# Antibody substitutions against a YlxP-like protein

The target is a YlxP-like protein from Nitrospinota: MKVGCCAIKLFLHGNESLKGKRKIIRAIKDRVKNKFNISISEVGDQDVHQSIHLGIAAVSGDGPYVEGLMQQVVNFIDQMHLAEMTDYQIEVLNLGKG

The starting antibody Fv, numbered sequentially along each chain: VH: QVQLVQSGAEVKKPGSSVKVSCKASGYTSGYAYFSWVRQAPGQGLEWIGGILLAYDKPNYNAKFQGRVTITVDKSTTTAYMELSSLRSEDTAVYFCARDDLSSDPFGMDVWGQGTTVTVSS VL: DIQMTQSPSSLSASVGDRVTITCKASQSIINYLAWYQQKPGKAPKFLIYAADSLESGVPDRFSGSGSGTDFTLTISSLQPEDFATYFCQQNDNAPETFGQGTKLEIK

Structure prediction before any mutation:
């Protein structure tokens, strides 16, 4: 079993409220889940008004496929123009056979 | 209330460049997105690109990539759009519009008056 | 790119009529759809956000509905000042795209 994992950091220039941040996070999560069969959650910086830290995961039998899927989700989020993507990291894990 | 005031009409020759300004007056939130939209005579609306006010990294429609530059001056709350290598089909009214990403659901709630750019020999 | 298709391209109606304009997206945009009104020589005016929510100051004879790919703007009782062109716009993903417009003429 292959697990694609992605960590994404976003920056909200000039955002000064948790309400504004949560609106942006909900829009990102809604749009990603509408287009892709993946798990997505906020995984850090919950109390930081200008920073969003997202975690993304998916499973497949095909490592190159799940890696490509992670990259498609990254590109999709970047193209929303809702926030600056400051960093992302993709990793593919092999579970079940080592 | 927020108002967007654009620079005046321009008459340009093919091959030249035009730079349109859009100044926000009144209250402007810190997390605002400024878009540029054009409308050729008798035609619909076309999104050119945009920029977050607080962050100087524009997003462009691929159709205009390489010919358009969008910038913002945070100290004057002014957005700029420069279109180079002008052609007759670039004749249009150019609008700026604001989306307040921090307070309201997504939409261009404030528009400038438009800037007519005419490209002719 | 997400294509937005409006129907009809033009429409003639009388004061007091109920009119309906439709907008179809080439893929799901959830409810990230806006409606604008534009009069000749003027900038577009923001009417509806999130497919069904009226912007402040918009008369309640305007309403929006739909989600996913199929959306509708309705004017329940047409007034003389409603003569204009109406555009839908998706703001789900860049490039943001507009429908081609629906010209509403008063008979």
């Amino acid at each position: 079993m292959k697990v694609g994992c992605c960590a994404i950091k976003l920056f909200l220039h000039g955002n000064e409220s948790l309400k504004g941040k949560r609106k942006i996070i909900r829009a990102i999560k809604d749009r990603v889940k509408n287009k892709f069969n993946i798990s997505i959650s906020e995984v850090g910086d919950q109390d930081v008004h200008q920073s969003i830290h997202l975690g993304i995961a998916a499973v497949s039998g095909d490592g190159p496929y799940v890696e490509g899927l992670m990259q498609q989700v990254v590109n999709f989020i970047d193209q929303m123009h809702l926030a600056e993507m400051t960093d992302y990291q993709i990793e593919v894990l092999n579970l079940g056979k080592g | 209330q927020v108002q967007l005031v654009q620079s005046g009409a321009e008459v340009k020759k093919p091959g030249s460049s035009v730079k349109v300004s859009c100044k926000a007056s009144g209250y402007t939130s810190g997390y605002a997105y400024f878009s540029w939209v054009r409308q050729a005579p008798g035609q619909g609306l076309e999104w050119i690109g945009g920029i977050l006010l607080a962050y100087d990294k524009p997003n462009y429609n691929a159709k205009f990539q390489g010919r358009v530059t969008i910038t913002v001056d945070k100290s004057t709350t002014t957005a700029y759009m420069e279109l180079s290598s002008l052609r007759s089909e670039d004749t249009a009214v150019y609008f700026c519009a604001r989306d307040d990403l921090s307070s309201d659901p997504f939409g261009m709630d404030v528009w400038g008056q438009g800037t007519t750019v005419t490209v002719s020999s | 790119d997400i294509q937005m298709t409006q129907s009809p391209s033009s429409l003639s109606a009388s004061v007091g009529d109920r009119v309906t304009i439709t907008c179809k997206a080439s893929q799901s945009i959830i409810n990230y759809l806006a409606w604008y009104q534009q009069k000749p020589g003027k900038a577009p005016k923001f009417l509806i956000y999130a497919a069904d929510s009226l912007e402040s100051g918009v008369p309640d004879r305007f309403s929006g509905s739909g989600s996913g790919t199929d959306f509708t703007l309705t004017i329940s009782s047409l007034q003389p000042e409603d003569f204009a062109t109406y555009f839908c716009q998706q703001n789900d993903n860049a490039p943001e795209t507009f429908g081609q417009g629906t010209k509403l003429e008063i008979k």

All structures and outcomes here are computed predictions about the interface, and none is a laboratory measurement.

## Trial 1: heavy-chain Tyr31Phe / light-chain Tyr32Asn

Heavy-chain Tyr31 rests against target Leu12, His13 and Asn15 and hydrogen-bonds to the Leu82 backbone. Light-chain Tyr32 lies against target Ala27 and Arg31.

Predicted binding is greatly reduced, with no reliable placement of the antibody. Losing the hydroxyl of one tyrosine or the ring of the other could be responsible. The starting design remains the parent sequence.

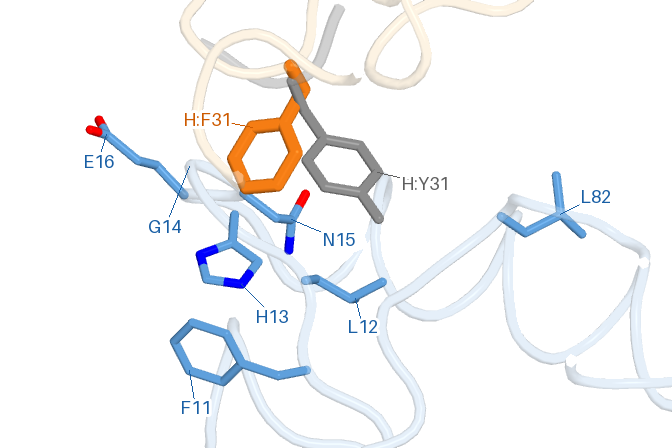
Heavy-chain Tyr31Phe is overlaid on the parent's pose, with the old side chain gray, the new one orange, and target residues including His13 and Leu82 blue. Dashes in these pictures mark polar contacts in a single prediction; the text counts only contacts that most of the models share.

## Trial 2: heavy-chain Lys57Arg/Pro105Leu

Heavy-chain Lys57 has no consistent partner, and Pro105 only grazes target Lys23.

The pair is expected to enhance affinity and enters the parent sequence. Arg57 forms a salt bridge with target Asp78 and leans on His81, while the Leu105 backbone hydrogen-bonds to Lys23. Heavy-chain Tyr31 also reaches target Ile24. Arginine's broad, charged tip and a backbone freed from proline's ring may both contribute.

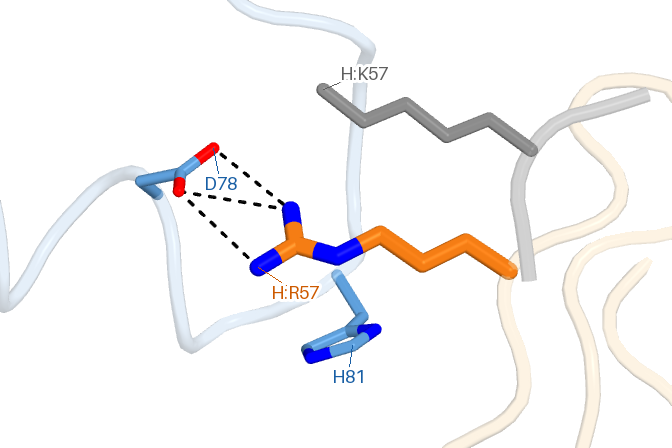
Heavy-chain Lys57Arg is shown with target Asp78 and His81.

## Trial 3: heavy-chain Leu52Ile/Arg57Lys/Ser102Leu

Heavy-chain Leu52 brushes target His81, Leu82 and Ala83, and Arg57 engages Asp78 and His81. The backbone of heavy-chain Ser102 hydrogen-bonds to target Ser17 and Gly20.

The result is a large predicted loss, leaving the binding mode uncertain. Lysine may not sustain the salt bridge, and leucine may crowd the close approach to Gly20.

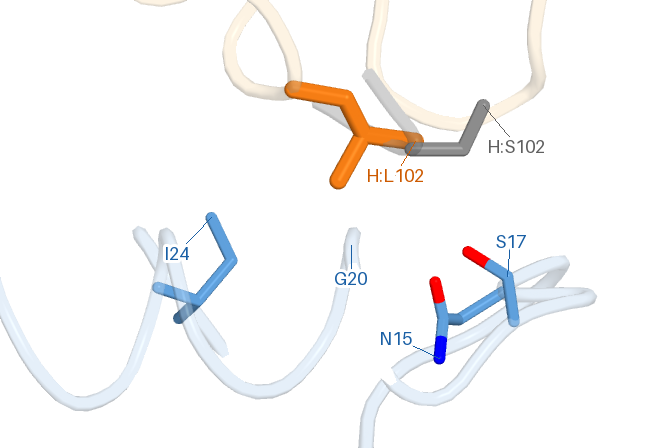
Heavy-chain Ser102Leu appears with target Asn15, Ser17, Gly20 and Ile24.

## Trial 4: heavy-chain Asp99Ile/Asp100Trp/Ser103Tyr

All three residues border target Lys23. Heavy-chain Asp99 touches it lightly, while Asp100 and Ser103 hydrogen-bond to it through their backbones.

The combination is predicted to be strongly deleterious, and no dependable complex emerges. Removing negative charge beside a lysine while adding bulk plausibly disrupts the fit of this loop, CDR-H3.

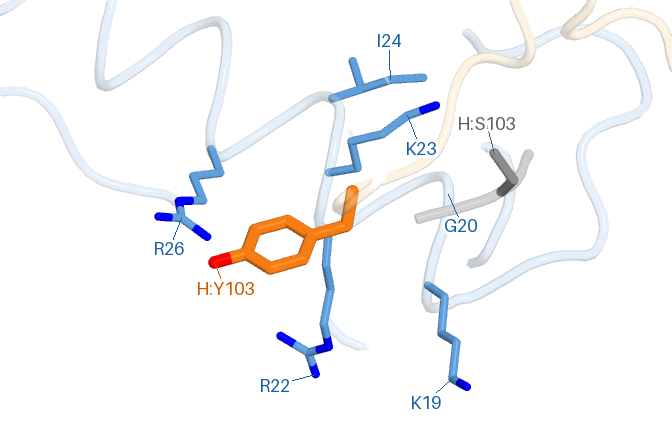
Heavy-chain Ser103Tyr is overlaid on the parent's pose near target Lys19, Arg22 and Lys23.

## Trial 5: heavy-chain Leu101Lys / light-chain Ile30Glu

Heavy-chain Leu101 makes a backbone hydrogen bond to target Lys23, and light-chain Ile30 sits against target Asp30 and Asn34.

These substitutions are expected to hurt badly, and the antibody finds no convincing position. Charge repulsion is a likely cause, since lysine arrives near Lys23 and glutamate near Asp30.

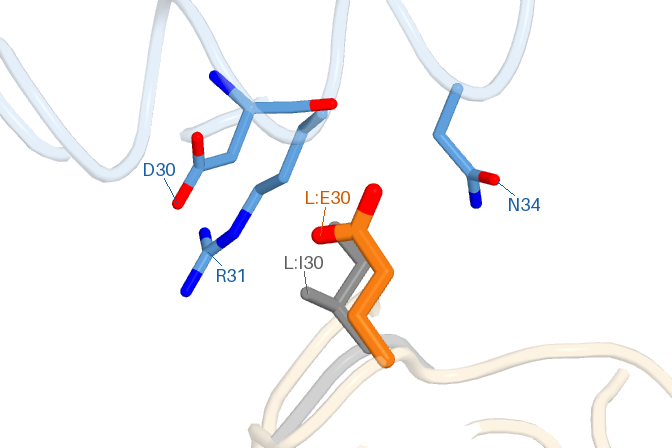
Light-chain Ile30Glu is overlaid on the parent's pose beside target Asp30, Arg31 and Asn34.

## Trial 6: heavy-chain Leu105Lys/Phe106Arg

The heavy-chain Leu105 backbone hydrogen-bonds to target Lys23, while the neighboring Phe106 covers target Lys23 and Ala27.

Predicted binding is sharply reduced, with no trustworthy pose. The new cations probably repel Lys23, and arginine may be a poor replacement for a nonpolar ring against the helix.

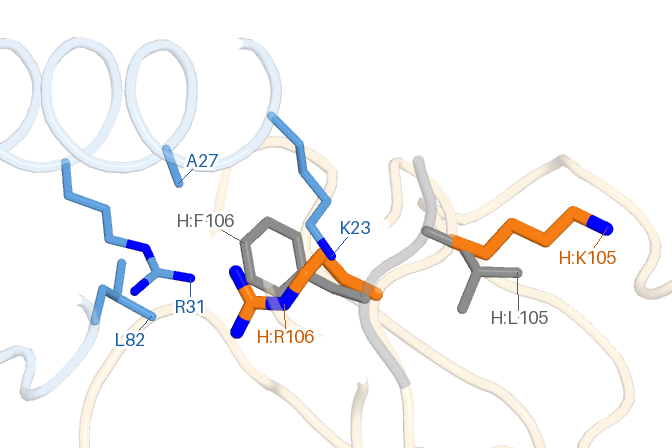
Heavy-chain Leu105Lys/Phe106Arg is overlaid on the parent's pose with target Lys23, Ala27, Arg31 and Leu82.

## Trial 7: heavy-chain Tyr31Phe/Ala54Leu/Pro58Ser

Heavy-chain Tyr31 contacts target Leu12, His13, Asn15, Ile24 and Leu82, hydrogen-bonding to the Leu82 backbone. Heavy-chain Ala54 meets target His13, and Pro58 skims His81.

A large loss is predicted, and the complex is poorly defined. Tyr31Phe also featured in trial 1, casting suspicion on the missing hydroxyl, although crowding by leucine or a loop loosened by serine could contribute.

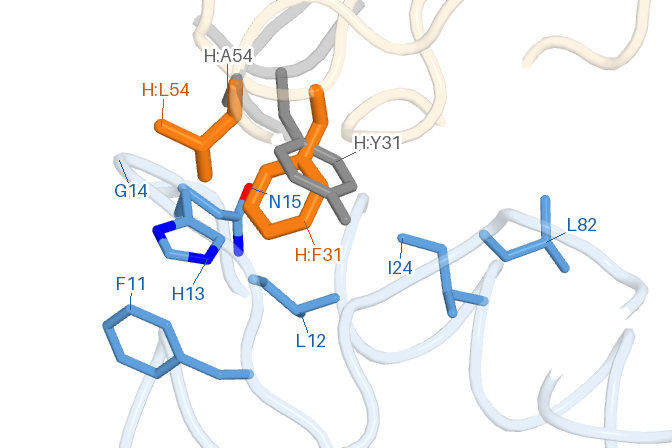
Heavy-chain Tyr31Phe/Ala54Leu is overlaid on the parent's pose near target His13, Asn15 and Leu82.

## Trial 8: heavy-chain Arg57Lys / light-chain Ile30Val

Heavy-chain Arg57 pairs with target Asp78 and touches His81. Light-chain Ile30 contacts target Asp30 and Asn34.

The pair is expected to reduce affinity greatly and yields no reliable pose. Even conservative changes may sacrifice a salt bridge's geometry or a methyl group's packing. The starting design docks with Lys57, however, so the contacts do not fully explain the severity.

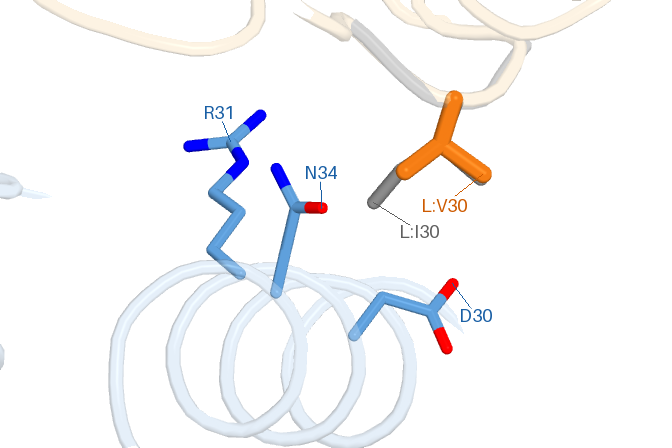
Light-chain Ile30Val is overlaid on the parent's pose beside target Asp30, Arg31 and Asn34.

## Trial 9: heavy-chain Tyr31Arg/Ser103Thr / light-chain Asp92Phe

Heavy-chain Tyr31 bridges the target's His13 loop and Leu82, and the Ser103 backbone hydrogen-bonds to target Lys23. Light-chain Asp92 holds target Arg31 through packing, a salt bridge and a backbone hydrogen bond.

Predicted binding is improved, and all three substitutions join the parent sequence. Phe92 gives up the salt bridge but keeps the backbone bond and spreads across target Asp30, Arg31 and Asn34. Heavy-chain Arg31 hydrogen-bonds to the target's His13 and Leu82 backbones, while Thr103 makes only glancing contact. Heavy-chain Asp99 gains a salt bridge to target Lys23. Broader packing may outweigh the lost charge pair, but no substitution is isolated.

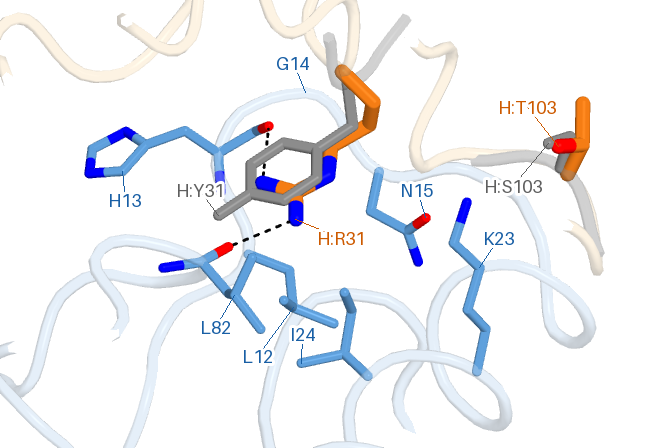
Heavy-chain Tyr31Arg/Ser103Thr is shown with target His13, Asn15, Lys23 and Leu82.

## Trial 10: heavy-chain Arg31Tyr

Heavy-chain Arg31 lies along target Leu12, Gly14 and Asn15, bonding to the His13 and Leu82 backbones.

The reversion is predicted to be beneficial and is carried forward. Tyrosine keeps the Leu82 bond and regains packing with target His13 and Ile24, while heavy-chain Leu52 settles against target His81 and Leu82. The ring apparently fits better, so the gain in trial 9 probably comes from heavy-chain Thr103, light-chain Phe92 or both.

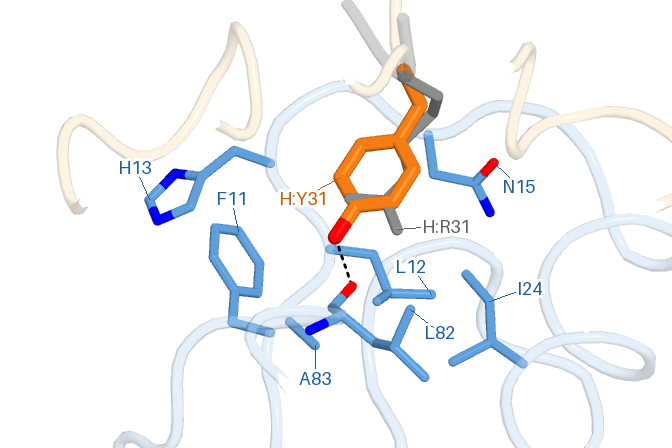
Heavy-chain Arg31Tyr appears among target Leu12, His13, Ile24 and Leu82.

## Trial 11: heavy-chain Tyr55Asn

Heavy-chain Tyr55 rests on Glu84 in a target strand.

This substitution is expected to reduce affinity. Asn55 scarcely reaches target Ala83 and Glu84, and heavy-chain Leu52 loses its packing with target His81 and Leu82. Asparagine seems too small to cover this surface.

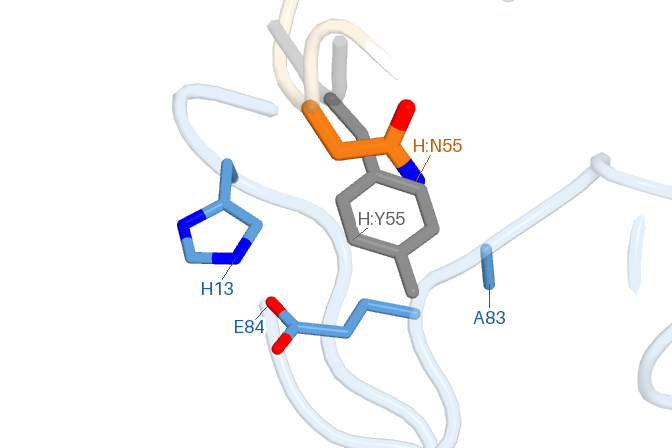
Heavy-chain Tyr55Asn is shown with target His13, Ala83 and Glu84.

## Trial 12: heavy-chain Tyr55Phe/Leu101Val

In the parent sequence, heavy-chain Tyr55 contacts target Glu84, and the Leu101 backbone hydrogen-bonds to target Lys23.

The predicted loss is large, with no credible docking. The tyrosine hydroxyl may suit its polar surroundings, or beta-branched valine may distort CDR-H3, but the contacts establish neither explanation.

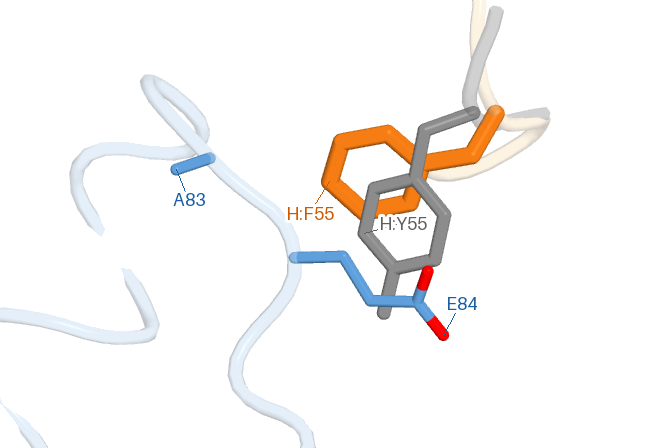
Heavy-chain Tyr55Phe appears beside target Ala83 and Glu84.

## Trial 13: heavy-chain Leu101Trp/Leu105Phe

Both leucines engage target Lys23 through backbone hydrogen bonds.

The pair is expected to help and becomes part of the parent sequence. Both bonds persist, and Trp101 adds packing against target Ile24 and Leu82. Heavy-chain Phe106 also reaches Ile24, although heavy-chain Asp100 loses its bond to Lys23. Fuller burial of this hydrophobic patch is a plausible reason, with the share due to Phe105 unresolved.

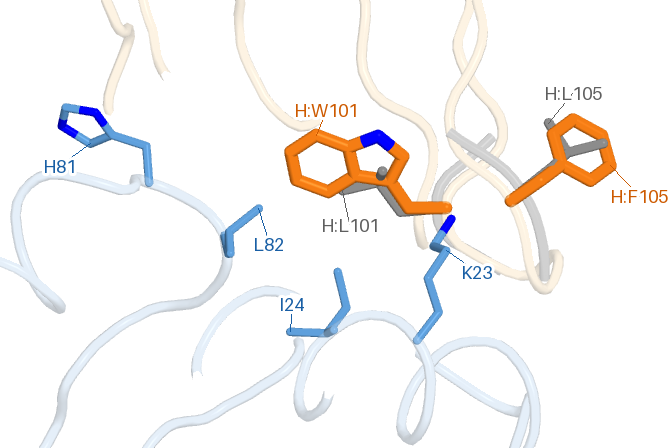
Heavy-chain Leu101Trp/Leu105Phe is shown with target Lys23, Ile24, His81 and Leu82.

## Trial 14: heavy-chain Gly30Ser/Tyr31Trp/Tyr55Arg

Heavy-chain Gly30 grazes target His13 and Gly14, while Tyr31 nestles against that loop and bonds to the Leu82 backbone. Heavy-chain Tyr55 covers target His13, Ala83 and Glu84.

Predicted binding is greatly reduced, even though Ser30, Trp31 and Arg55 hydrogen-bond to the backbones of target Gly14, His13 and Ala83, respectively. The bond to target Leu82 disappears, as does packing on it by heavy-chain Phe106. Those interactions may matter more than the added ones.

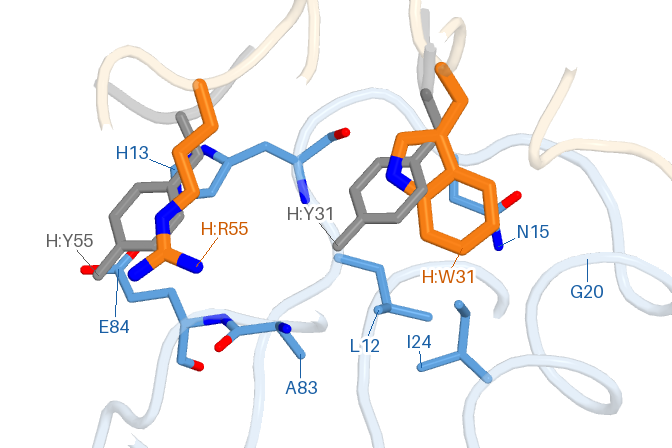
Heavy-chain Tyr31Trp/Tyr55Arg appears with target His13, Ile24, Ala83 and Glu84.

## Trial 15: heavy-chain Asn59Asp / light-chain Tyr32Leu

Heavy-chain Asn59 touches and hydrogen-bonds to target His81. Light-chain Tyr32 lies over target Ala27 and Asp30, hydrogen-bonding to the latter.

The combination is predicted to be strongly deleterious, leaving the antibody's position in doubt. Neither new side chain normally donates a hydrogen bond, which may weaken both sites, and leucine also lacks the ring's flat surface.

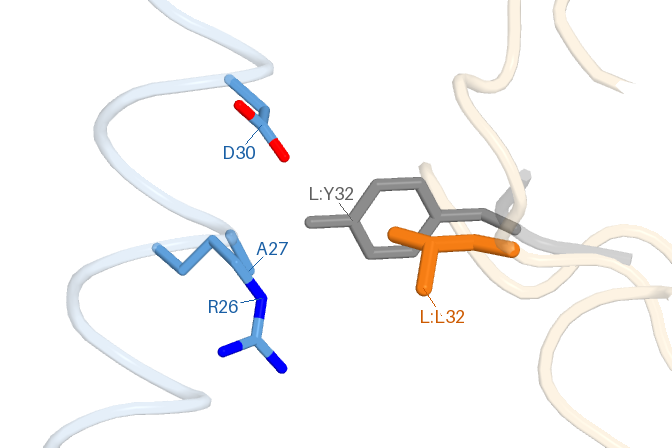
Light-chain Tyr32Leu is overlaid on the parent's pose near target Arg26, Ala27 and Asp30.

## Trial 16: heavy-chain Trp101Tyr/Asp104Lys

Heavy-chain Trp101 covers target Ile24 and Leu82 and bonds to Lys23 through its backbone. Heavy-chain Asp104 sits against target Lys19.

The outcome is a predicted loss. Tyr101 keeps the packing but loses the bond, while the backbones of heavy-chain Lys104 and Asp100 gain bonds to Lys23. The smaller ring may bury less surface, and a positive charge near Lys19 may be unfavorable.

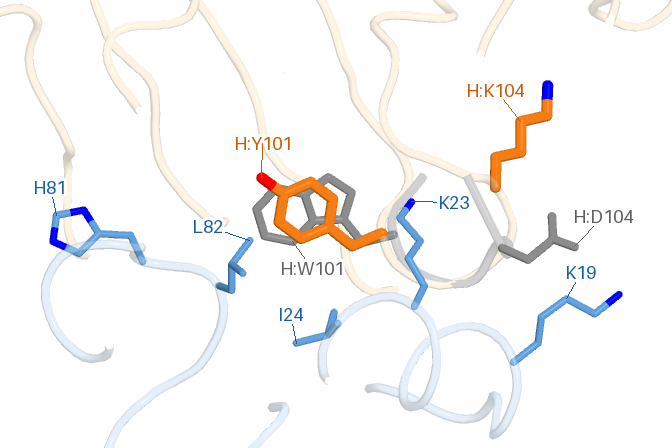
Heavy-chain Trp101Tyr/Asp104Lys is shown with target Lys19, Lys23, Ile24 and Leu82.

## Trial 17: heavy-chain Gly30Ala

Heavy-chain Gly30 makes only faint contact with target His13 and Gly14.

The substitution is predicted to be roughly neutral, so the parent sequence keeps glycine. Ala30 rests against target Gly14, but this small contact apparently adds little.

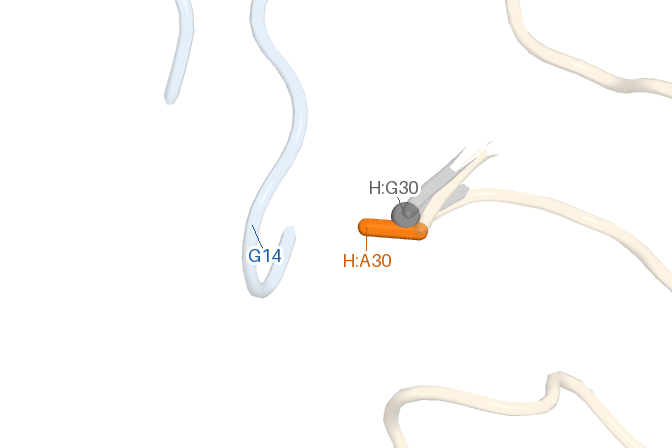
Heavy-chain Gly30Ala appears beside target Gly14.

## The final design

The best design is the variant from trial 13, with a confidently modelled interface and a large predicted gain over the start. It carries heavy-chain Lys57Arg/Leu101Trp/Ser103Thr/Pro105Phe and light-chain Asp92Phe.

Final sequence: VH: QVQLVQSGAEVKKPGSSVKVSCKASGYTSGYAYFSWVRQAPGQGLEWIGGILLAYDRPNYNAKFQGRVTITVDKSTTTAYMELSSLRSEDTAVYFCARDDWSTDFFGMDVWGQGTTVTVSS VL: DIQMTQSPSSLSASVGDRVTITCKASQSIINYLAWYQQKPGKAPKFLIYAADSLESGVPDRFSGSGSGTDFTLTISSLQPEDFATYFCQQNFNAPETFGQGTKLEIK

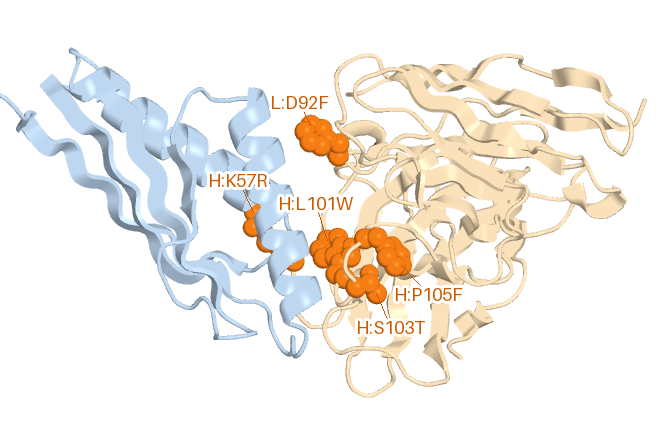
The final complex shows the target in pale blue and the antibody in pale orange, with side chains that differ from the start as orange spheres.

## What this target wants from a binder

The predictions favor aromatic side chains at well-defined sites. Tyrosine is preferred at heavy-chain 31, where it meets the target's His13 loop and bonds to the Leu82 backbone, and at heavy-chain 55, over target Glu84. Both preferences have support from single substitutions, whereas the rest are inferred from combinations.

In CDR-H3, the predictions favor heavy-chain Trp101 and Phe106 over target Ile24 and Leu82, small residues at 102 and 103, and a backbone that hydrogen-bonds to target Lys23. Heavy-chain Arg57 suits target Asp78 and shares His81 with heavy-chain Asn59. Light-chain Ile30, Tyr32 and Phe92 supply nonpolar and aromatic surface along the target helix from Ala27 to Asn34.

The predictions argue against adding positive charge near target Lys19 and Lys23, placing an acid beside target Asp30, shrinking the contacting rings, or giving up the hydrogen bond to the Leu82 backbone.